# Designing a minibinder against a CobB/CobQ-like protein

The target is a CobB/CobQ-like glutamine amidotransferase domain-containing protein from Actinomycetes, possibly a single domain of it.

Target sequence: MIGGGFPEVYAPELSANEPLRAAVAGLAASGAPIAAECAGLLYLAHSLDGEPMCGVLAAKARMSERLTLGYREAVAVSDTSLAAAGTRVRGHEFHRTTIVPGAGPEPAWGLVHPERRTEGFAQGDVHASYLHVHWASVPGAAARFVDRCASPAG

Starting binder sequence: QRLRFRFYYKEVDSREEAARELRSVMIENAEDGYVIIGRREGDRVKVTVLLFDEEITYNFRFRQ

This is the structural model for those sequences.
């Protein structure tokens, strides 16, 4: 069994749902606010173990024999649909996959614990990352996302 | 037979209520992760949440 991402059992079904993949990709291309964590990151990737995904991100994922599990402290390095640059968060990673590259030209996060590295993707109004943020301790993220969907008053 | 995601629709009265509902979903996303997508549909805003560990999609809708 695979933990931390959607199981390999679901990847063929997600790939086979071409209308949903195309709808998600179209919304990303139109600039819609999108946020994704872990399995969501894999779904937005180009592919997972060769099965096509949404293709929003220029990154390919695969199953790994290694479990990645650990506590993380991170700082948002870009303004995204969920967080302003400089927002500090805590969270964890839990997955048996790898994605290459592991961070976009604009990363979602600068991880500072246990090691300093960049991770994840911030492109357009898309935020995508392996990091499971402990959102109970980060008030305002959901409100920020919802506000970005709304148009200015007339 | 292919698995099908079930889609649920929930209409809320305000941005604030939509944000509270979305926050609850984000906190409870725990096992496999999520995708959330926002868009305008006419005079309303729709926020769609795809959850992979329960084959459930939530939609929140509110007037701008």
């Amino acid at each position: 069994m695979i933990g931390g991402g959607f199981p390999e059992v679901y990847a063929p079904e997600l790939s086979a749902n071409e209308p949903l993949r195309a709808a998600v990709a179209g919304l990303a291309a139109s600039g819609a606010p999108i946020a994704a964590e872990c399995a969501g990151l894999l779904y937005l990737a180009h592919s997972l173990d060769g099965e096509p995904m949404c293709g929003v991100l220029a990154a390919k994922a695969r199953m790994s024999e290694r479990l990645t599990l650990g506590y993380r402290e991170a700082v948002a390095v870009s303004d995204t649909s969920l967080a302003a640059a400089g927002t500090r968060v805590r969270g964890h990673e839990f997955h048996r996959t790898t994605i290459v590259p592991g961070a976009g030209p604009e990363p979602a996060w600068g991880l500072v614990h246990p090691e300093r590295r960049t991770e994840g993707f911030a492109q357009g109004d898309v935020h995508a990352s392996y990091l499971h943020v402990h959102w109970a301790s980060v008030p305002g993220a959901a409100a920020r996302f919802v506000d970005r969907c709304a148009s200015p008053a007339g | 037979q292919r698995l099908r995601f079930r889609f649920y629709y929930k209409e809320v009265d305000s941005r604030e209520e939509a944000a509270r509902e979305l926050r609850s979903v984000m906190i409870e996303n725990a096992e496999d992760g999520y995708v959330i997508i926002g868009r305008r549909e006419g005079d309303r805003v729709k926020v769609t949440v795809l959850l992979f560990d329960e084959e459930i999609t939530y939609n929140f809708r509110f007037r701008q």

Every structure and binding outcome here is computed, not measured.

## Trial 1

The binder's Arg15 forms a salt bridge with target Asp147, its Ala18 touches target Val146, and its loop residue Phe52 rests on target Phe6, Leu14, Ala39, Gly40 and Tyr43. Arg15Ser+Ala18Trp+Phe52Trp is under evaluation, and the result is predicted to bind far more loosely than the starting design.

Ser15 hardly reaches the target, while Trp18 still meets Val146. Trp52 gains target Pro7 but loses Phe6, Gly40 and Tyr43, so the larger ring may fit poorly. Any of the mutations could contribute.

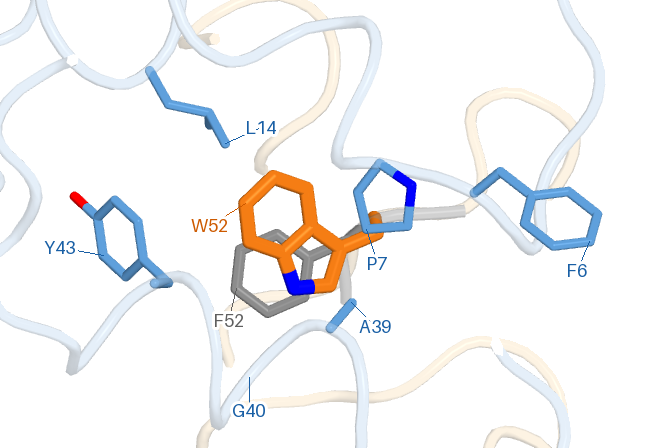
Phe52Trp beside target Phe6, Leu14 and Tyr43, with the old side chain gray, the new one orange and target residues blue. These views use one predicted model apiece and draw its polar contacts as dashes; the text follows the consensus of the predictions, so the two can differ.

## Trial 2

Binder Leu3 lies against target Tyr10 and Glu13, and binder Arg40 grazes target Cys149 and Ser151. Leu3Asn+Arg40Leu leaves predicted affinity about as it is.

Asn3 makes no lasting contact, and Leu40 remains peripheral. Binder Arg4 gains a salt bridge with target Glu13, which may offset the lost packing.

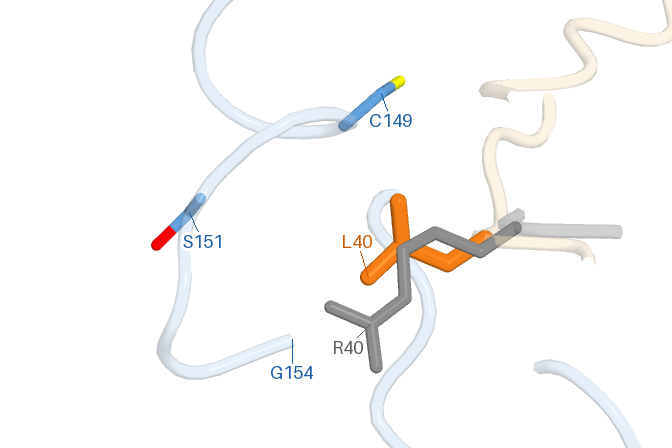
Arg40Leu near target Cys149 and Ser151.

## Trial 3

The Met26Phe+Tyr34Lys+Gly38Phe variant is built from the starting design. There, helical Met26 touches target Trp135 and Ala142, while Tyr34 and Gly38, in the binder's second strand, pair with the backbone of target Glu37 and Pro33. Tyr34 also covers target Ala35 to Glu37 and hydrogen-bonds to Glu37 and Trp135. The variant is modelled as much the weaker binder.

Both phenylalanines add contacts, and Lys34 forms a salt bridge with Glu37, but the tyrosine's packing disappears. Binder Ile27, Asp32 and Ile36 also lose contacts. Losing the ring, or crowding from the new ones, could be responsible.

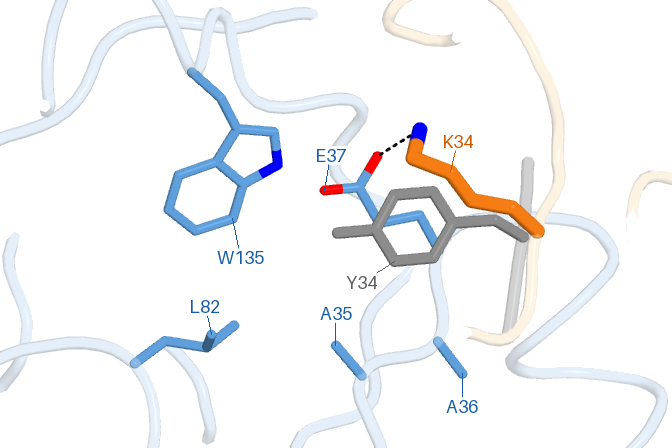
Tyr34Lys beside target Ala35, Glu37 and Trp135.

## Trial 4

Binder Phe5 touches target Leu14, Ile36 pairs with target Ala35 and leans on Phe145, and Val47 just reaches target Phe145 and Cys149. In the presence of Phe5Tyr+Ile36Leu+Val47Ile, predicted binding appears essentially unaffected.

Tyr5 shifts to target Leu20, Leu36 keeps the isoleucine's contacts, and Ile47 sits more firmly on Phe145 and Cys149. This hydrophobic patch seems to tolerate similar side chains.

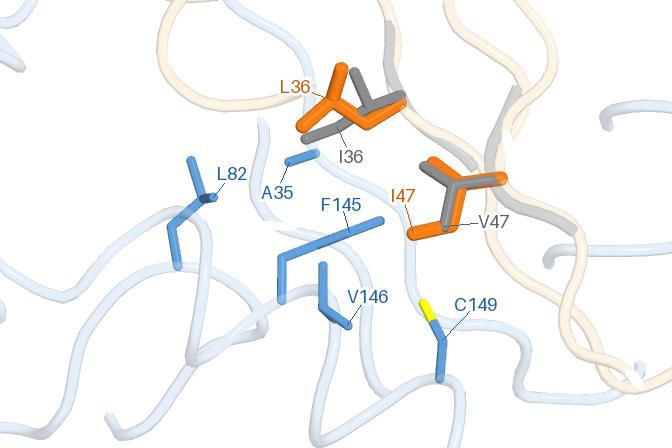
Ile36Leu+Val47Ile near target Ala35, Phe145 and Cys149.

## Trial 5

Binder Met26 meets target Trp135 and Ala142, Ile37 meets target Val24, Leu27 and Ile34, and Val45, in the third strand, meets target Cys149 and Ala150. With Met26Leu+Ile37Leu+Val45Ile, the result is a tighter predicted binder, and it becomes the best design so far.

Leu37 and Ile45 keep the same partners, while Leu26 retains only Trp135. Binder Ala19, Arg23 and Val35 gain packing on target Ala142, Trp135 and Tyr43, respectively. The hydrophobic surfaces may now fit together better, though no single mutation can be credited.

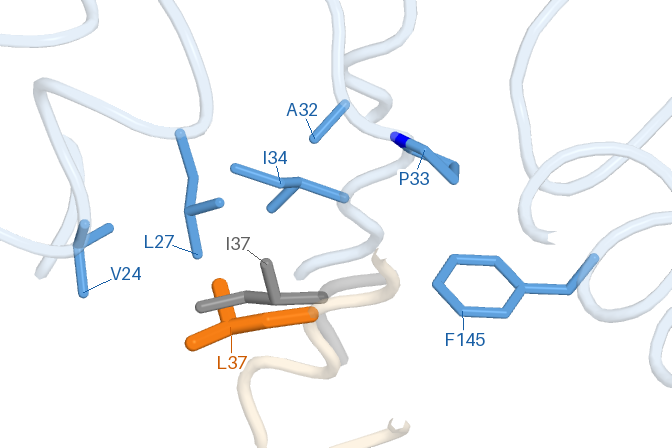
Ile37Leu among target Val24, Leu27 and Ile34.

## Trial 6

Binder Arg23 lies along target Trp135 and Ala136, and loop residue Glu31 brushes target His132. Arg23Thr+Glu31Val makes little difference to computed affinity.

Thr23 touches only Ala136, and Val31 stays marginal. Neither original charge seems essential.

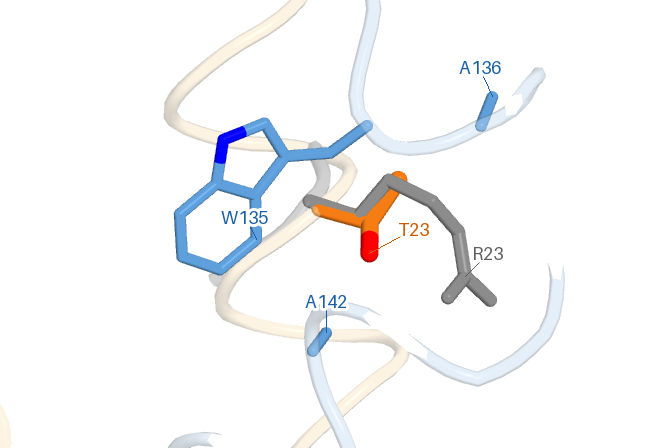
Arg23Thr near target Trp135 and Ala136.

## Trial 7

The Glu31Leu+Phe52Val+Glu55Trp variant derives from the best design so far. In that design, Glu31 and Glu55 skim target His132 and Leu20, while Phe52 nestles among target Phe6, Tyr10, Leu14, Ala39, Gly40 and Tyr43. The variant is expected to be the weaker binder.

Leu31 remains peripheral and Trp55 settles on Leu20, but Val52 reaches only Tyr10. Valine probably underfills this site. With the tryptophan variant, this suggests that phenylalanine's shape matters, although neither substitution is tested alone.

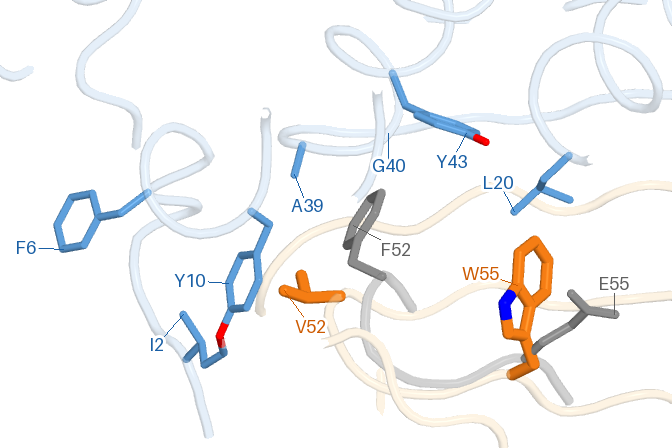
Phe52Val+Glu55Trp near target Phe6, Tyr10, Leu20 and Tyr43.

## Trial 8

Binder Ala30 lightly touches target His132, Val35 sits against target Gly40, Tyr43 and Leu44, and Gly38 pairs with the backbone of target Pro33. With Ala30Asp+Val35Arg+Gly38Val present, predicted binding appears greatly diminished.

The variant cannot be placed reliably on the target, so its contacts are unknown. Arginine would plausibly force a long, charged chain into a nonpolar site. Gly38 is also replaced in both this loss and trial 3, hinting that a side chain there is unwelcome.

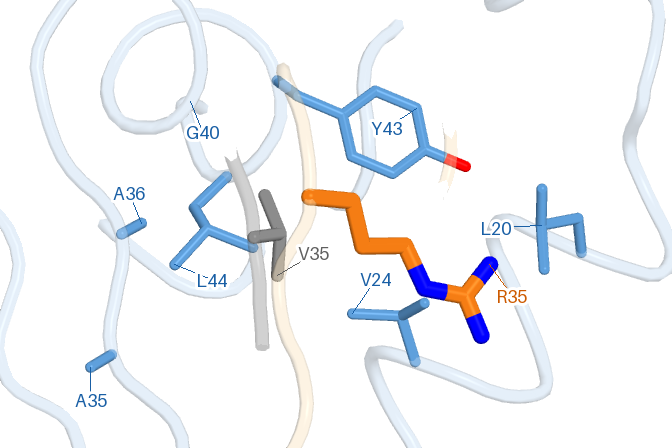
Val35Arg near target Gly40, Tyr43 and Leu44, with the variant laid onto the earlier design's pose.

## Trial 9

On the binder's helix, Arg15 touches target Val146 and bridges to Asp147, while Arg23 touches target Trp135 and Ala136. Evaluating Arg15Asp+Arg23Leu gives a looser predicted binder than the best design so far.

Leu23 keeps both partners, but Asp15 puts a negative charge close to Asp147. Repulsion is a likely cause, especially as position 23 has already tolerated losing its arginine.

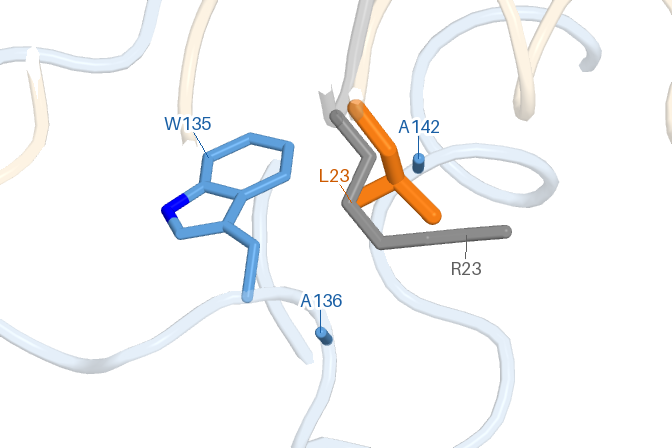
Arg23Leu beside target Trp135 and Ala136.

## Trial 10

The binder's terminal Gln1 touches target Glu13, and its Leu50 grazes target Leu20, Val24 and Tyr43. Gln1Arg+Leu50Ala leaves expected affinity roughly unchanged.

Arg1 only brushes target Val9, and Ala50 has no persistent partner. Both positions probably contribute little.

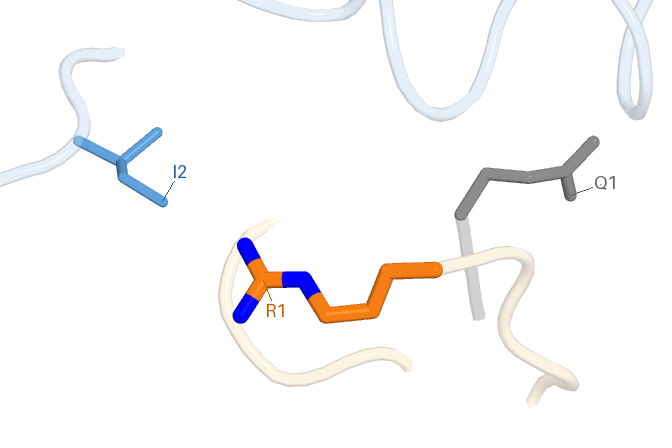
Gln1Arg near target Ile2, with the old binder laid onto the new pose.

## Trial 11

The Gln1Leu+Ala19Glu variant is made from the best design so far, where Gln1 meets target Glu13 and helical Ala19 fits against target Ala142 and Ala143. It is computed to be the weaker binder.

Leu1 loses contact, and Glu19 trades Ala142 for target Val146. Binder Arg23 and Tyr34 lose packing on target Trp135, but that also happens harmlessly in trial 10. The likelier problem is a larger, charged residue where the binder's helix lies close to a nonpolar surface.

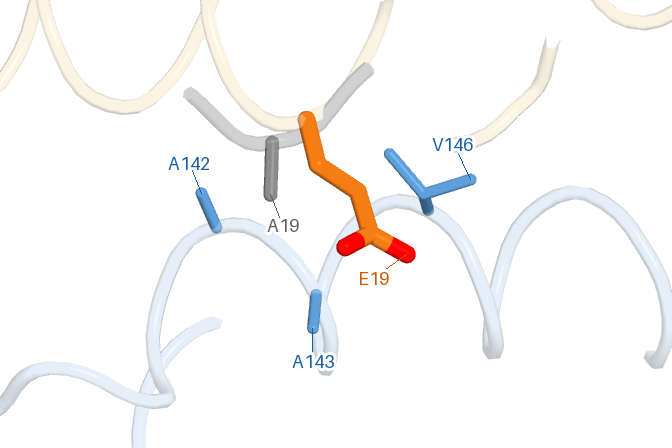
Ala19Glu against target Ala142, Ala143 and Val146.

## Trial 12

Binder Ile36 pairs with target Ala35 and touches Ala35, Trp135 and Phe145, while Phe62, in the last strand, has no stable target contact. In the presence of Ile36Leu+Phe62Val, predicted binding appears enhanced, and this becomes the best design so far.

Leu36 keeps Ala35 and Phe145 but releases Trp135, and Val62 stays off the target. Binder Val47 gains packing on Phe145. These contacts do not clearly explain the gain. Ile36Leu also belongs to the neutral trial 4, so its effect may depend on context, or Val62 may act indirectly.

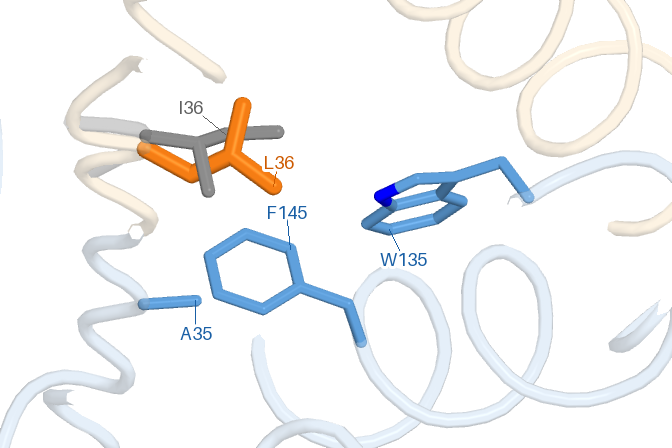
Ile36Leu near target Ala35, Trp135 and Phe145.

## Trial 13

Binder Arg15 touches target Val146 and Ala150 and bridges to Asp147, Ala18 just reaches Val146, and Glu55 has no steady partner. Arg15Trp+Ala18Val+Glu55Asp is evaluated, and the result is predicted to bind far more loosely than the best design so far.

Trp15 keeps the packing without the salt bridge, Val18 presses on Val146, and Asp55 stays clear. As in trial 1, a larger residue at position 18 accompanies a large loss. Added bulk may disturb how the helix sits, though the contacts do not establish this.

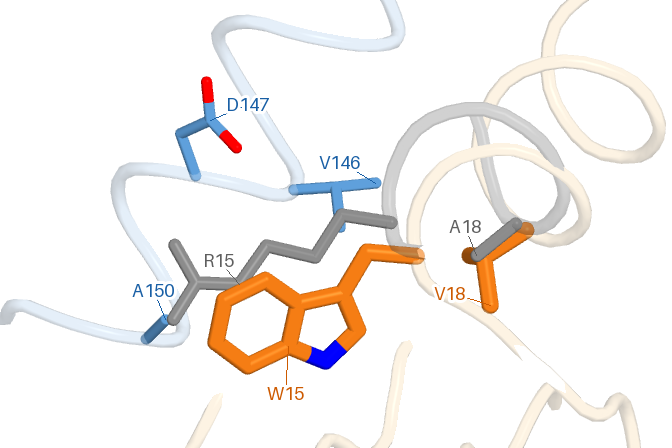
Arg15Trp+Ala18Val beside target Val146, Asp147 and Ala150.

## Trial 14

Binder Leu22 skims target Ala142, Phe145 and Val146, Leu37 sits among target Val24, Leu27 and Ile34, and Ile45 covers target Cys149 and Ala150. Leu22Tyr+Leu37Tyr+Ile45Val weakens predicted affinity.

Tyr22 adds packing and a hydrogen bond to the Ala142 backbone, and Val45 keeps its partners. However, Tyr37 loses Val24, and binder Ala19, Ala30 and Tyr34 each lose contact with part of the target. The rings may be too large for these sites, and the reversal at position 45 may also cost something.

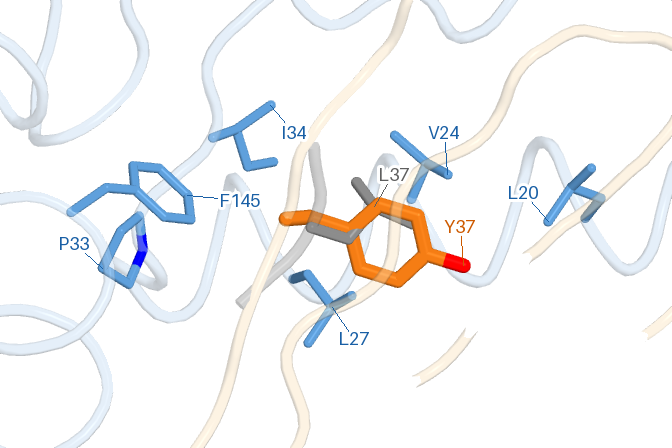
Leu37Tyr near target Val24, Leu27 and Ile34.

## Trial 15

The Arg15Leu+Asp32Gly variant is built from the best design so far. There, Arg15 touches target Val146 and Ala150 and bridges to Asp147, while loop residue Asp32 touches target Gly3 and pairs with the Ala39 backbone. The variant is modelled as neither clearly stronger nor weaker.

Leu15 preserves the packing on Val146 and Ala150, and Gly32 makes only faint contacts. The salt bridge therefore seems dispensable, and its loss alone is unlikely to explain the earlier declines involving position 15.

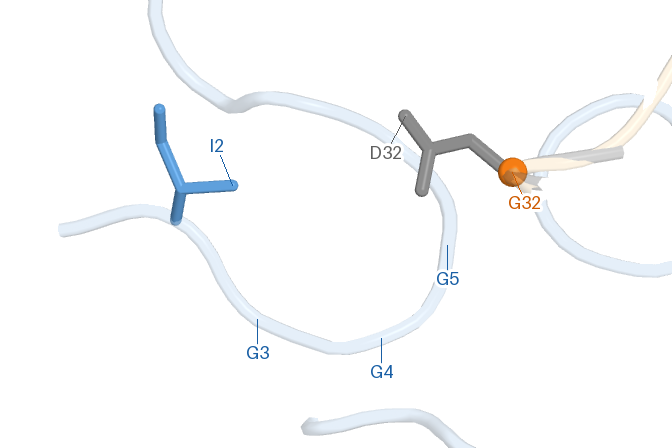
Asp32Gly near target Gly3 and Gly5.

## Trial 16

Binder Asp32 contacts target Gly3 and Ala39, and neighbouring Gly33 brushes target Glu37, Cys38, Ala39 and His132. Under Asp32Gly+Gly33Ser, computed binding appears largely unaffected.

The Gly32 backbone hydrogen-bonds to His132, while Ser33 rests on Ala39 and bonds to its backbone. The loop seems able to exchange one set of contacts for another.

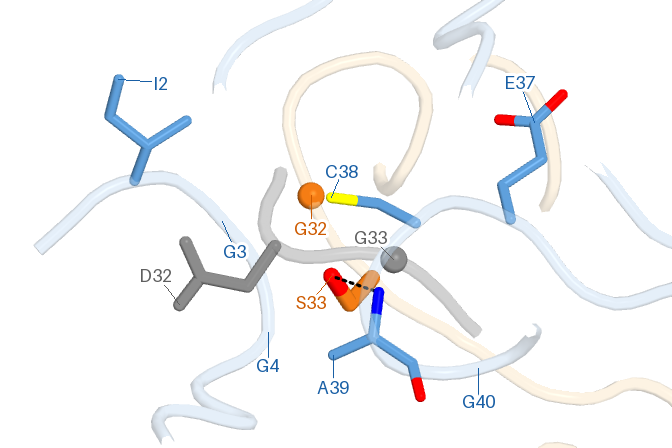
Asp32Gly+Gly33Ser near target Gly3, Glu37 and Ala39.

## What the predictions favor

The best design overall comes from trial 12 and carries Met26Leu+Ile36Leu+Ile37Leu+Val45Ile+Phe62Val. It is predicted to bind far better than the starting design, with a confidently modelled interface.

Final binder sequence: QRLRFRFYYKEVDSREEAARELRSVLIENAEDGYVLLGRREGDRIKVTVLLFDEEITYNFRVRQ

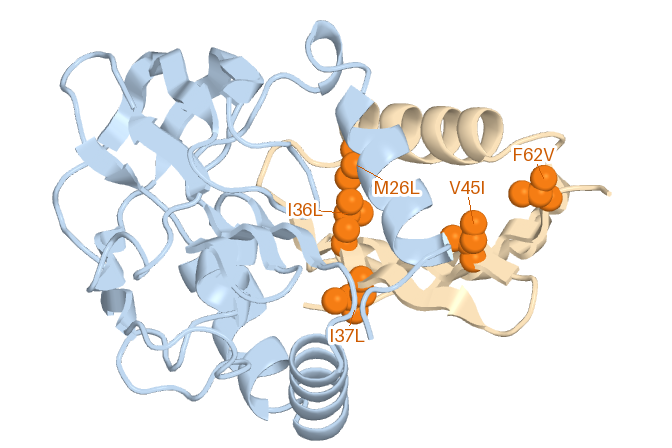
The final complex, with the target pale blue, the binder pale orange and side chains that differ from the start as orange spheres.

The predictions favor a binder strand that pairs, through positions 34, 36 and 38, with the target backbone from Pro33 to Glu37. Along it they favor Tyr34 by target Glu37 and Trp135, a compact nonpolar residue at 35, leucines at 36 and 37, and glycine at 38. Binder Phe52 suits the site around target Phe6, Leu14 and Tyr43, and Ile45 suits target Cys149 and Ala150.

On the binder's helix, they favor alanines at 18 and 19, Leu26 and Ile27 against target Trp135, and arginine or leucine at 15. Binder positions 1, 3, 23, 31 to 33, 40 and 50 appear more forgiving.

They disfavor acidic residues at binder positions 15 and 19, charge at 34 or 35, extra bulk at 18, 22, 37 or 38, and resizing Phe52. Because these mutations come in groups, each preference is an inference. Overall, the predicted gains come from modest hydrophobic exchanges that preserve the strand pairing.